Target, a secretion system C-terminal sorting domain-containing protein from Brumimicrobium oceani (possibly a single domain of it): MNEDLQIKLIPNPNSGNFIFEINQANPKGSLYVYGVDGKLYYEQFVNQTQTRLDISLRNDLYLAVYKTHTEMQTTKLIIN

Starting antibody Fv: VH: QVQLVQSGAEVKKPGSSVKVSCKASGGSIHKYPVSWVRQAPGQGLEWMGWIIVLIGMTNYAQKFQGRVIITADESSNTAYMELNSLKSEDTAVYYCAKPNKYKKSNGRYTSDNAFEIWGQGTMVTVSS VL: DIVLTQTPLSLPVSLGDQASISCRSSQSRYSEYDSKYTHWYLQKPGQSPKLLIYKDSERASGVPDRFSGSGSGTDFTLKISRVEAEDLGVYFCSQRDSSGVYTFGAGTKLELK

In silico complex, binder last:
Amino acid sequence: MNEDLQIKLIPNPNSGNFIFEINQANPKGSLYVYGVDGKLYYEQFVNQTQTRLDISLRNDLYLAVYKTHTEMQTTKLIIN
Amino acid sequence: QVQLVQSGAEVKKPGSSVKVSCKASGGSIHKYPVSWVRQAPGQGLEWMGWIIVLIGMTNYAQKFQGRVIITADESSNTAYMELNSLKSEDTAVYYCAKPNKYKKSNGRYTSDNAFEIWGQGTMVTVSS
Amino acid sequence: DIVLTQTPLSLPVSLGDQASISCRSSQSRYSEYDSKYTHWYLQKPGQSPKLLIYKDSERASGVPDRFSGSGSGTDFTLKISRVEAEDLGVYFCSQRDSSGVYTFGAGTKLELK
């Protein structure tokens, strides 16, 4: 595991419109957004250090998961 | 096509535990909840819980909270359900089940959590 | 938790009959983000359940068009326009609440008179 991998959601909380930011120069991985209900709400391949997202989600706490071949990072996504 | 193959039938004594396996082939079980559903003889379907293997997140039906443990092994593409402190009323067929991927109208994918894929079932008999 | 009430619990039919099975939910869906969609399964004797209808009205792959699902709010219906022998078995509705808890109805046995 590379402990230098960092991911950010900008802003967080947000309305479903945010920037997904990765601190790696040439990212190759997938972003997943899970609800507390276990549903996979969103999935996207990510190859940019900043990716603008516009996801239609109800107000809730979600888990944003970024996974590559070798690494995984999880952060909370708060929609309000 | 993903297929789910479960471990074989088991006969157990009251007070013991059982662990049923559910191995997937033809695709990964990592991203979507794998659920366990049981059916006592002549009875309806009863949801027990699920696991999302990718993140290790579990959810258990209140009835089974404290008795059921759902786990997974990502490397073997296998989910497990362990039920402890067995009683005769736990005699049932135990199924694993999962949703399939669905494409939304906007071209993005999500699951709607319908159980499209079912294992063949594992009979667990609890008798003295 | 969602409570699903299926009626009837037993539905005797002749082949060729139209059949209608009701599922009433204790909770209504609020928006498209709410995953309280109704799904329908058929279980034939000795088999695993099979998905017939998902998201209230969508037929699963390979399901004949004589099966249709409808409903809104708290009231949902599965209809079979012309019952065939292969349709006999037990039908279950299901929903999942906003916390990810699944509920099945008690089942409706479709059987010959």
């Amino acid at each position: 595991m590379n402990e230098d991998l960092q991911i950010k959601l900008i802003p967080n909380p947000n309305s479903g419109n945010f920037i997904f930011e990765i601190n790696q120069a040439n990212p190759k991985g997938s972003l997943y957004v899970y609800g507390v209900d276990g549903k996979l709400y969103y999935e996207q391949f990510v190859n940019q250090t900043q990716t603008r997202l516009d996801i239609s989600l109800r107000n809730d706490l979600y888990l944003a998961v970024y996974k590559t071949h070798t690494e995984m990072q999880t952060t909370k996504l708060i929609i309000n | 096509q993903v297929q789910l193959v479960q471990s074989g039938a088991e006969v157990k004594k009251p007070g013991s535990s059982v662990k049923v396996s559910c191995k997937a082939s033809g695709g990964s079980i990592h991203k979507y909840p794998v659920s366990w559903v049981r059916q006592a003889p002549g009875q309806g379907l009863e949801w027990m819980g699920w696991i999302i293997v990718l993140i290790g997140m579990t959810n258990y039906a209140q009835k089974f909270q404290g008795r059921v443990i759902i786990t997974a092994d990502e490397s073997s593409n296998t989910a497990y359900m362990e039920l402890n402190s067995l009683k005769s009323e736990d005699t049932a067929v135990y199924y694993c089940a999962k949703p399939n991927k669905y494409k939304k109208s906007n071209g993005r994918y999500t699951s709607d959590n319908a159980f499209e894929i079912w294992g063949q079932g594992t009979m667990v008999t609890v008798s003295s | 938790d969602i409570v699903l009430t299926q009626t009837p619990l037993s539905l005797p039919v002749s082949l060729g009959d139209q059949a209608s099975i009701s599922c009433r939910s204790s909770q209504s869906r609020y928006s498209e983000y709410d995953s309280k969609y109704t799904h329908w399964y058929l279980q034939k004797p000795g088999q695993s359940p099979k998905l017939l209808i998902y998201k209230d009205s969508e037929r699963a792959s390979g399901v004949p068009d004589r099966f249709s699902g409808s409903g809104s709010g708290t009231d949902f219906t599965l209809k079979i326009s012309r019952v065939e022998a292969e349709d006999l078995g037990v039908y279950f509705c299901s929903q999942r609440d906003s916390s990810g808890v699944y509920t099945f109805g008690a089942g409706t046995k479709l059987e010959l008179k």

The site comprised strand residues Y32, Y34, Y41 to E43, L63, V65, K67 and M72, together with loop segments G35 to L40 and S56 to R58. Target residues carry no prefix, whereas H: and L: mark the binder's heavy and light chains, each numbered sequentially rather than by an antibody scheme. All structures and binding outcomes came from computation, not experiment. Each variant was made from, and compared with, the current lead, initially the starting Fv.

H:I52H replaced a CDR-H2 isoleucine that rested against Y34 and G38. The prediction, in short, was much worse binding. No reliable complex emerged, although a polar ring may fit poorly where a branched aliphatic side chain sat.

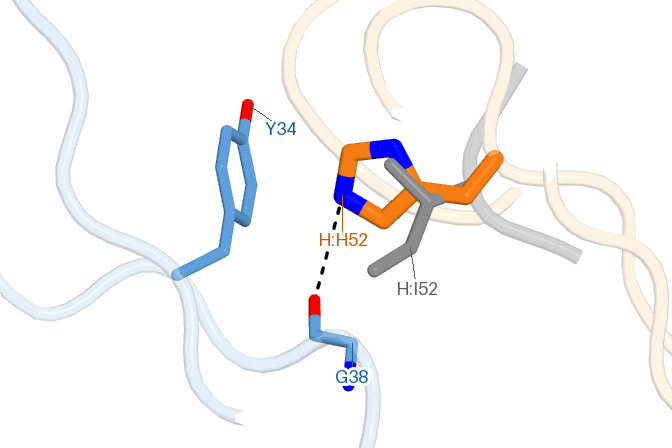
H:I52H beside Y34 and G38, with the old side chain gray, the new one orange and target residues blue. Throughout, dashed lines are the polar contacts of just the one model drawn; the description keeps to bonds found in a majority of the models.

H:S111W enlarged a CDR-H3 serine that grazed K39 and L40. It yielded a binder predicted to grip about as firmly as the current lead. Tryptophan lay against K39, but lost packing of H:Y32 with L40 and H:R108 with Y42 may have offset this.

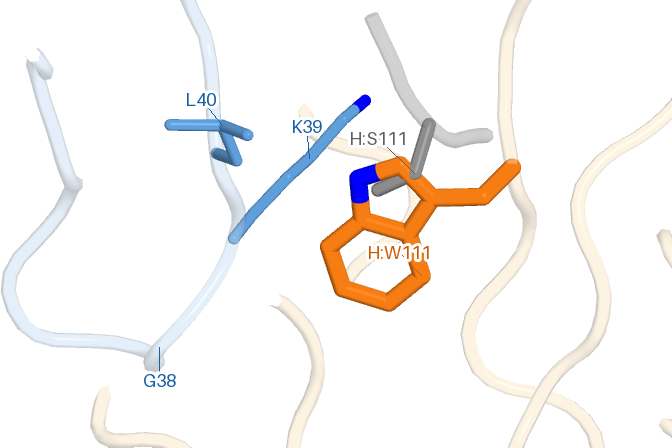
H:S111W with G38, K39 and L40.

L:D34E+L:S99N altered a CDR-L1 aspartate at the edge of R58 and a CDR-L3 serine skirting V36 and D37. The modelled interface became neither clearly stronger nor weaker. L:E34 formed a salt bridge with R58 but approached D60, where repulsion may have cancelled the benefit. L:N99 stayed peripheral.

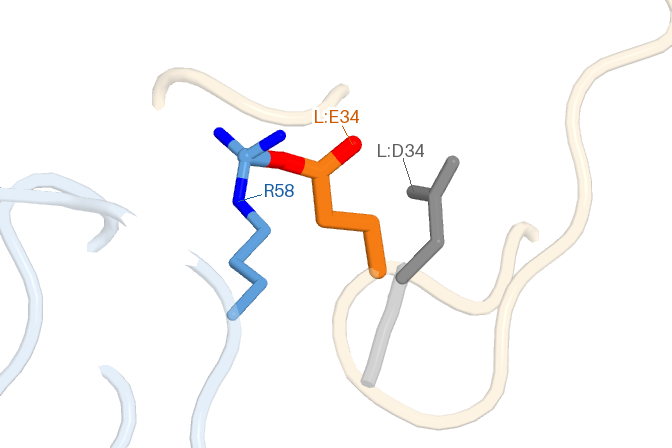
L:D34E beside R58.

H:Y32S+H:I55L changed a CDR-H1 tyrosine lying against L40 and a CDR-H2 isoleucine contacting Y34 and V65. Predicted binding strength was far lower than for the current lead. The variant could not be placed with confidence, so neither the missing ring nor the altered branching could be singled out.

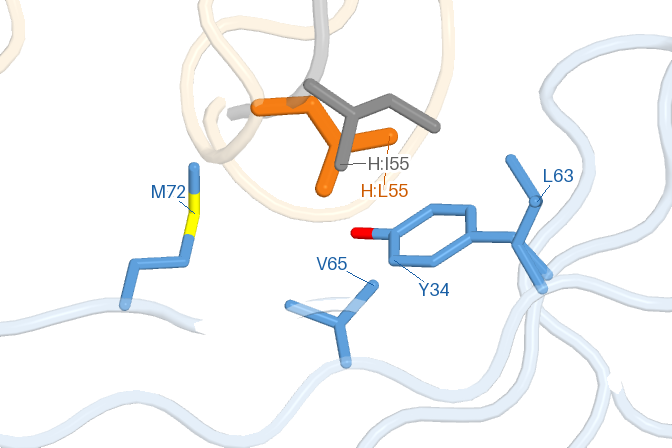
H:I55L among Y34, L63, V65 and M72.

H:R108K+L:G100E replaced a CDR-H3 arginine hydrogen-bonded to Y42 and Q44 and a CDR-L3 glycine bordering D37. The change severely hurt predicted binding and left the binding geometry uncertain. Lysine may not have reproduced arginine's hydrogen bonds, or glutamate may have repelled D37.

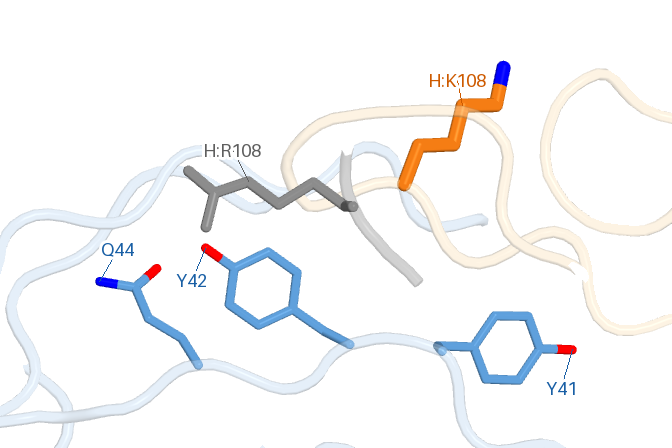
H:R108K, superimposed on the earlier design's pose, with Y41, Y42 and Q44.

H:W50S+H:T110L removed a CDR-H2 tryptophan covering D37 and G38 and a CDR-H3 threonine hydrogen-bonded to the L40 backbone. Following these replacements, the Fv was expected to bind less tightly. Neither new residue kept a stable target contact, and packing with Y42 and R58 was lost elsewhere. Serine was probably too small to cover the loop, and leucine lacks threonine's hydroxyl.

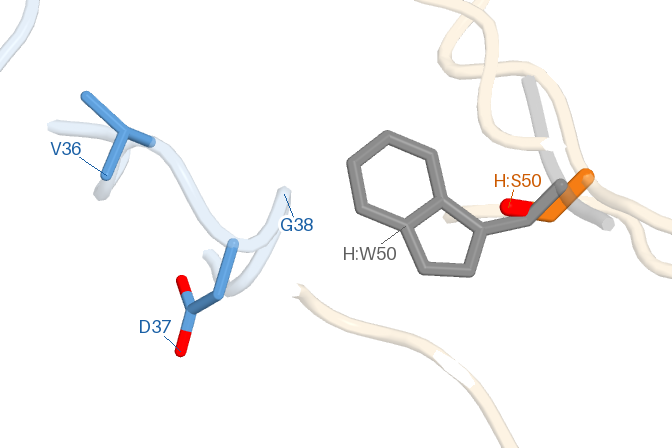
H:W50S with V36, D37 and G38.

L:D34Q+L:S99N changed the aspartate near R58 and the serine near V36 and D37. In brief, binding was predicted to be about unchanged. L:Q34 settled against R58 and L:N99 remained marginal, while the H:Y32 contact with L40 and H:R108 packing with Y42 disappeared, perhaps an even trade.

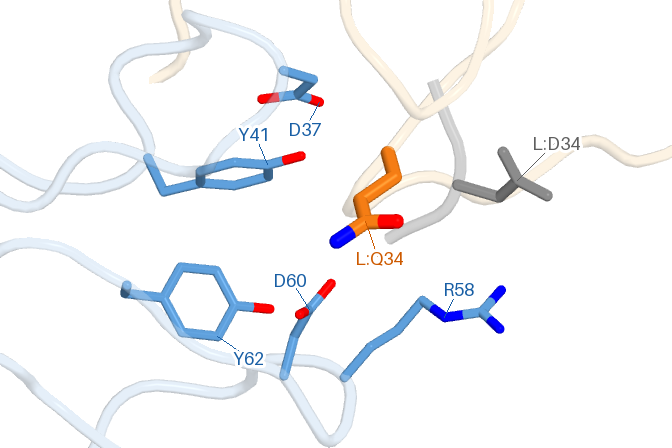
L:D34Q with D37, Y41, R58, D60 and Y62.

L:S35A+L:S98D replaced a CDR-L1 serine brushing D37 and a CDR-L3 serine brushing V36, D37 and R58. The resulting binder had a modelled grip much like that of the current lead. L:A35 made no lasting contact and L:D98 only skimmed V36 and D37, suggesting that neither serine had contributed much.

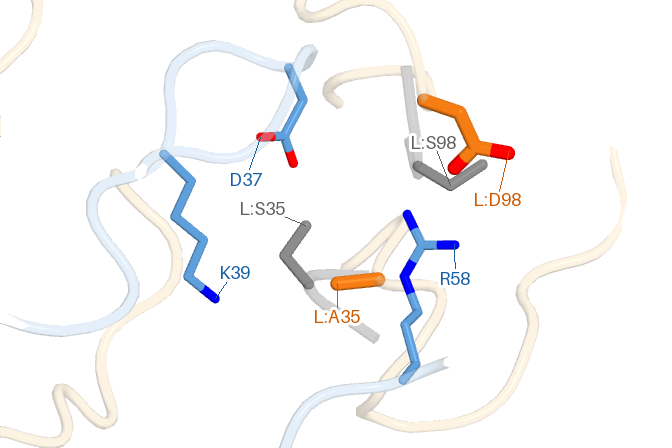
L:S98D and L:S35A with D37, K39 and R58.

L:R96Y+L:S99Q changed a CDR-L3 arginine, which held D37 through a salt bridge and a hydrogen bond to its backbone, and the serine near V36 and D37. Under this pair the predicted interface became stronger, and the variant became the current lead. L:Y96 kept the hydrogen bond and lay against both D37 and K39, while L:Q99 stayed peripheral. H:G107 gained a main-chain hydrogen bond with E43, although H:R108 stopped packing against Y42. Aromatic coverage of the loop may have outweighed the lost salt bridge, but neither replacement was tested alone.

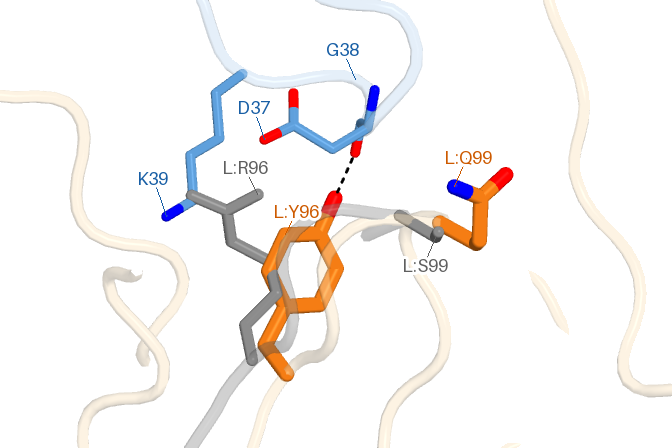
L:R96Y and L:S99Q with D37, G38 and K39.

H:W50P+H:L54M altered the tryptophan over D37 and G38 and a CDR-H2 leucine against Y32, Y34 and K67. Computed binding strength fell far below that of the current lead. Methionine retained leucine's partners, but proline made no persistent contact. The salt bridge from framework H:E74 to K67 also vanished, as did CDR-H3 hydrogen bonds to E43. Loss of the indole was a plausible cause, consistent with the earlier variant containing H:W50S.

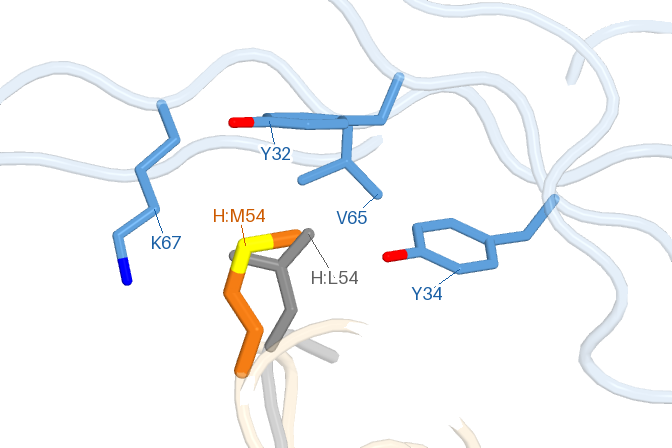
H:L54M among Y32, Y34, V65 and K67.

H:P99E+L:S35D replaced a CDR-H3 proline without stable target contact and a serine now lightly touching K39. The change helped predicted binding and was carried forward. L:D35 formed a salt bridge with K39, and H:N113 gained a hydrogen bond to the same lysine. H:M57 reached L63, H:L54 exchanged Y34 packing for a backbone hydrogen bond to K67, and the H:G107 bond to E43 was lost. Charge pairing at K39 was the simplest explanation, though H:E99, still off the target, could have acted through loop shape.

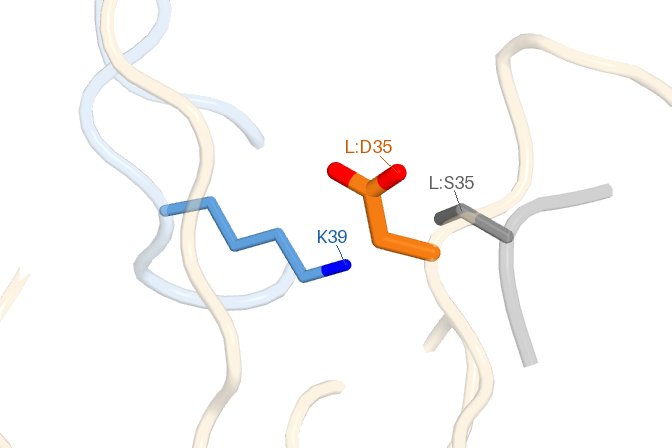
L:S35D beside K39.

H:L54P replaced the leucine that contacted Y32 and K67 and bonded to K67 through its backbone. Afterward, the Fv was expected to bind far less tightly. Proline retained only the K67 packing, and H:M57 lost V36. Its short, constrained ring probably failed to reach Y32 and may have distorted CDR-H2.

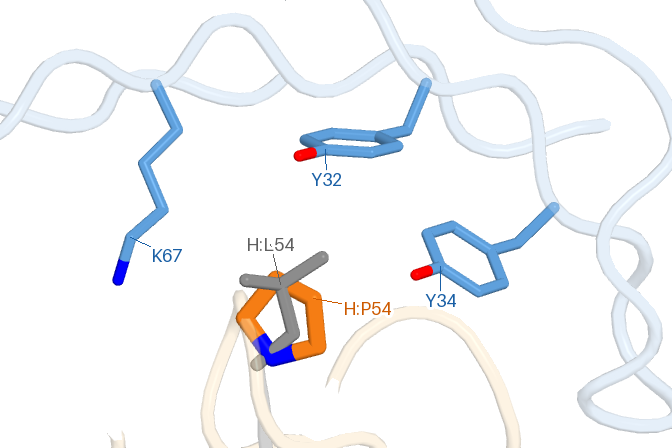
H:L54P with Y32, Y34 and K67.

H:I52T+L:Q99N changed the isoleucine against Y34 and G38 and the glutamine skirting V36 and D37. The prediction was for worse binding. Threonine kept Y34 and hydrogen-bonded to the G38 backbone, while L:N99 had no consistent contact. H:L54 regained Y34, but contacts with E43, K67 and V36 were lost elsewhere. As with histidine, a polar side chain seemed a poor substitute for isoleucine, although here it was not tested alone.

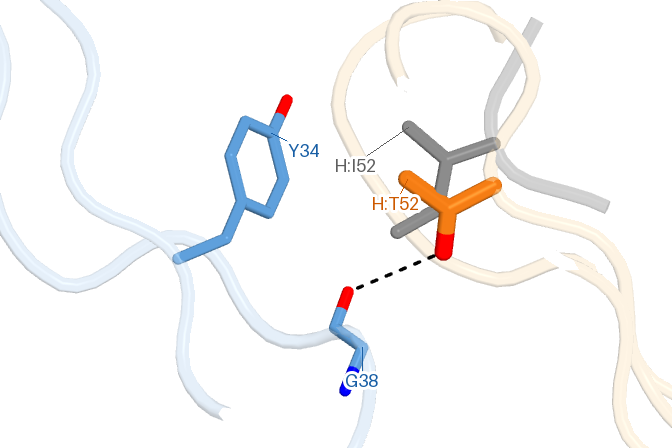
H:I52T with Y34 and G38.

H:P33T+H:I55F replaced a CDR-H1 proline grazing G38 and the isoleucine now against Y34, V65 and M72. It yielded a binder predicted to grip much less firmly. Threonine bonded to the G38 backbone and phenylalanine added L63, while, among other shifts, H:Y32 lost L40 and H:N113 lost its bond to K39. These mixed changes did not readily explain so large a decline.

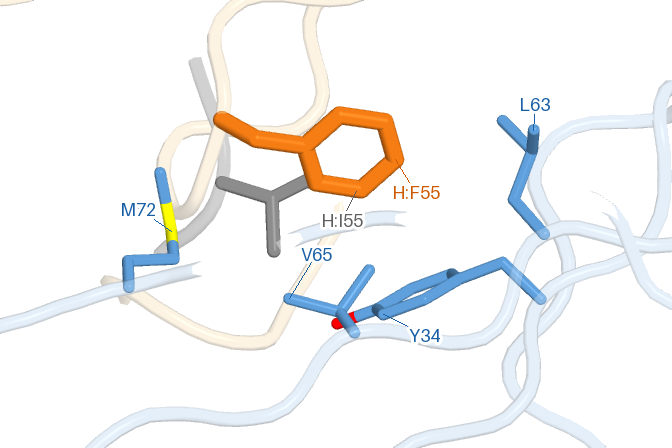
H:I55F among Y34, L63, V65 and M72.

H:N113S+L:G100L changed a CDR-H3 asparagine that packed against and hydrogen-bonded to K39, and the glycine bordering D37. Under these replacements the modelled interface became much weaker. Serine kept the hydrogen bond and leucine contacted V36 and D37, but the asparagine's packing and the L:D35 salt bridge to K39 were lost. Either added bulk or the shorter side chain may have disturbed the arrangement around K39.

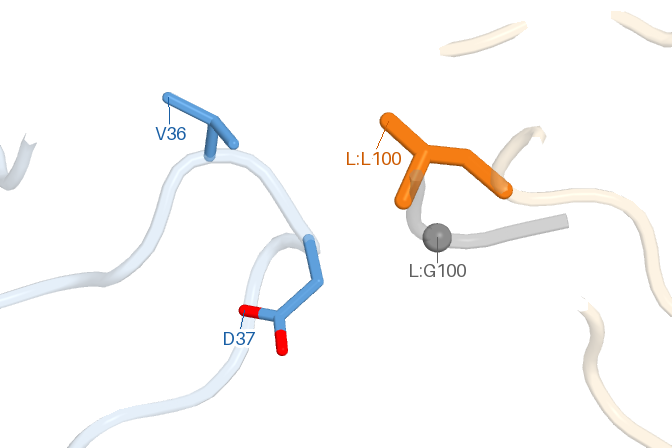
L:G100L with V36 and D37.

H:K31Y replaced a CDR-H1 lysine that lay against L40 and E43, formed a salt bridge with E43 and bonded to Y34 through its backbone. Predicted binding strength was lower than for the current lead. Tyrosine preserved the backbone bond and leaned on the target's Y32, which apparently did not repay the lost charge pair.

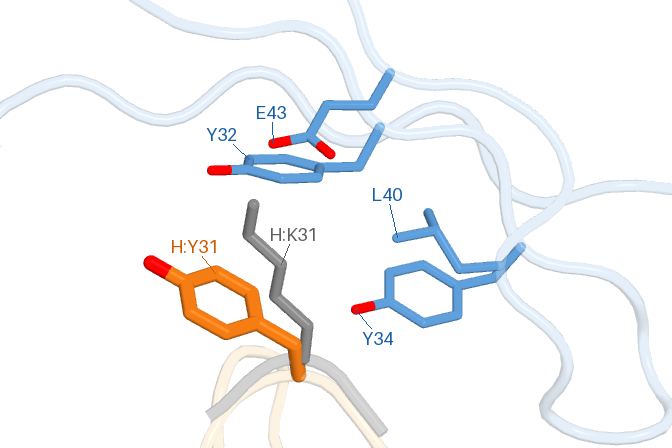
H:K31Y with Y32, Y34, L40 and E43.

H:Y109V replaced a CDR-H3 tyrosine resting against E43. The change helped predicted binding, and the variant became the current lead. Valine contacted L40, Y41 and Y42 and made a main-chain hydrogen bond with Y41. E43 gained a salt bridge from H:K104 and recovered its bond with H:G107. H:L54 traded its K67 hydrogen bond for Y34 packing, and H:M57 lost L63. A smaller, β-branched residue, which favors extended backbones, probably let CDR-H3 align with the target strand.

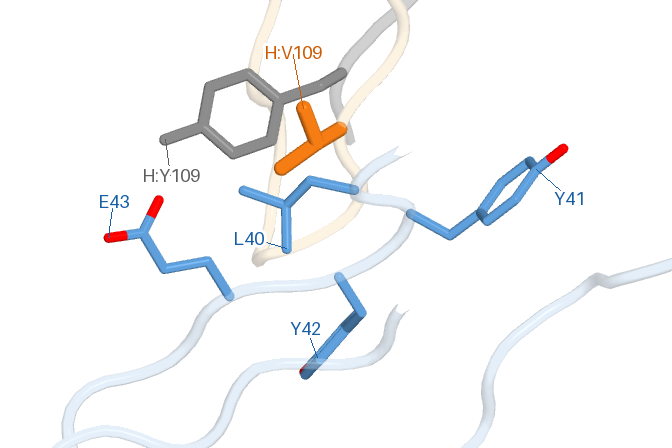
H:Y109V with L40, Y41, Y42 and E43.

The best design overall carried H:P99E+H:Y109V+L:S35D+L:R96Y+L:S99Q. Its interface was confidently modelled, and it was predicted to bind far better than the starting Fv.

Final sequence: VH: QVQLVQSGAEVKKPGSSVKVSCKASGGSIHKYPVSWVRQAPGQGLEWMGWIIVLIGMTNYAQKFQGRVIITADESSNTAYMELNSLKSEDTAVYYCAKENKYKKSNGRVTSDNAFEIWGQGTMVTVSS VL: DIVLTQTPLSLPVSLGDQASISCRSSQSRYSEYDDKYTHWYLQKPGQSPKLLIYKDSERASGVPDRFSGSGSGTDFTLKISRVEAEDLGVYFCSQYDSQGVYTFGAGTKLELK

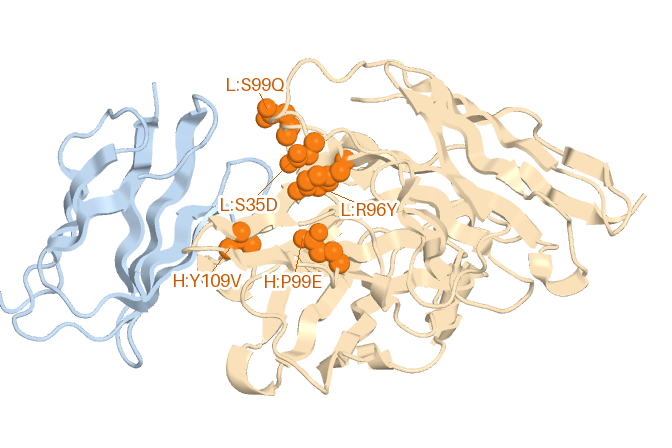
The final complex, with the target pale blue, the binder pale orange and side chains that differ from the start as orange spheres.

Taken together, the predictions favored a binder that enclosed the D37 to K39 loop, with aromatic residues at H:50 and L:96 and with aspartate at L:35 and asparagine at H:113 meeting K39. These assignments rested on paired replacements. Single replacements supported valine at H:109 for backbone pairing with Y41, lysine at H:31 opposite E43, and leucine over proline at H:54. The hydrophobic surface around Y34 and V65 appeared best matched by the aliphatic set H:I52, H:L54 and H:I55.

The predictions disfavored variants that put polar residues at H:52, introduced proline into CDR-H2, removed H:W50, reshaped H:I55 or added a large side chain at L:G100, although most of these also carried a second replacement. New peripheral contacts at H:111 and L:34 brought no predicted gain. The favored design combined close aliphatic packing, complementary charges at K39 and E43, and a CDR-H3 backbone able to pair with the target strand.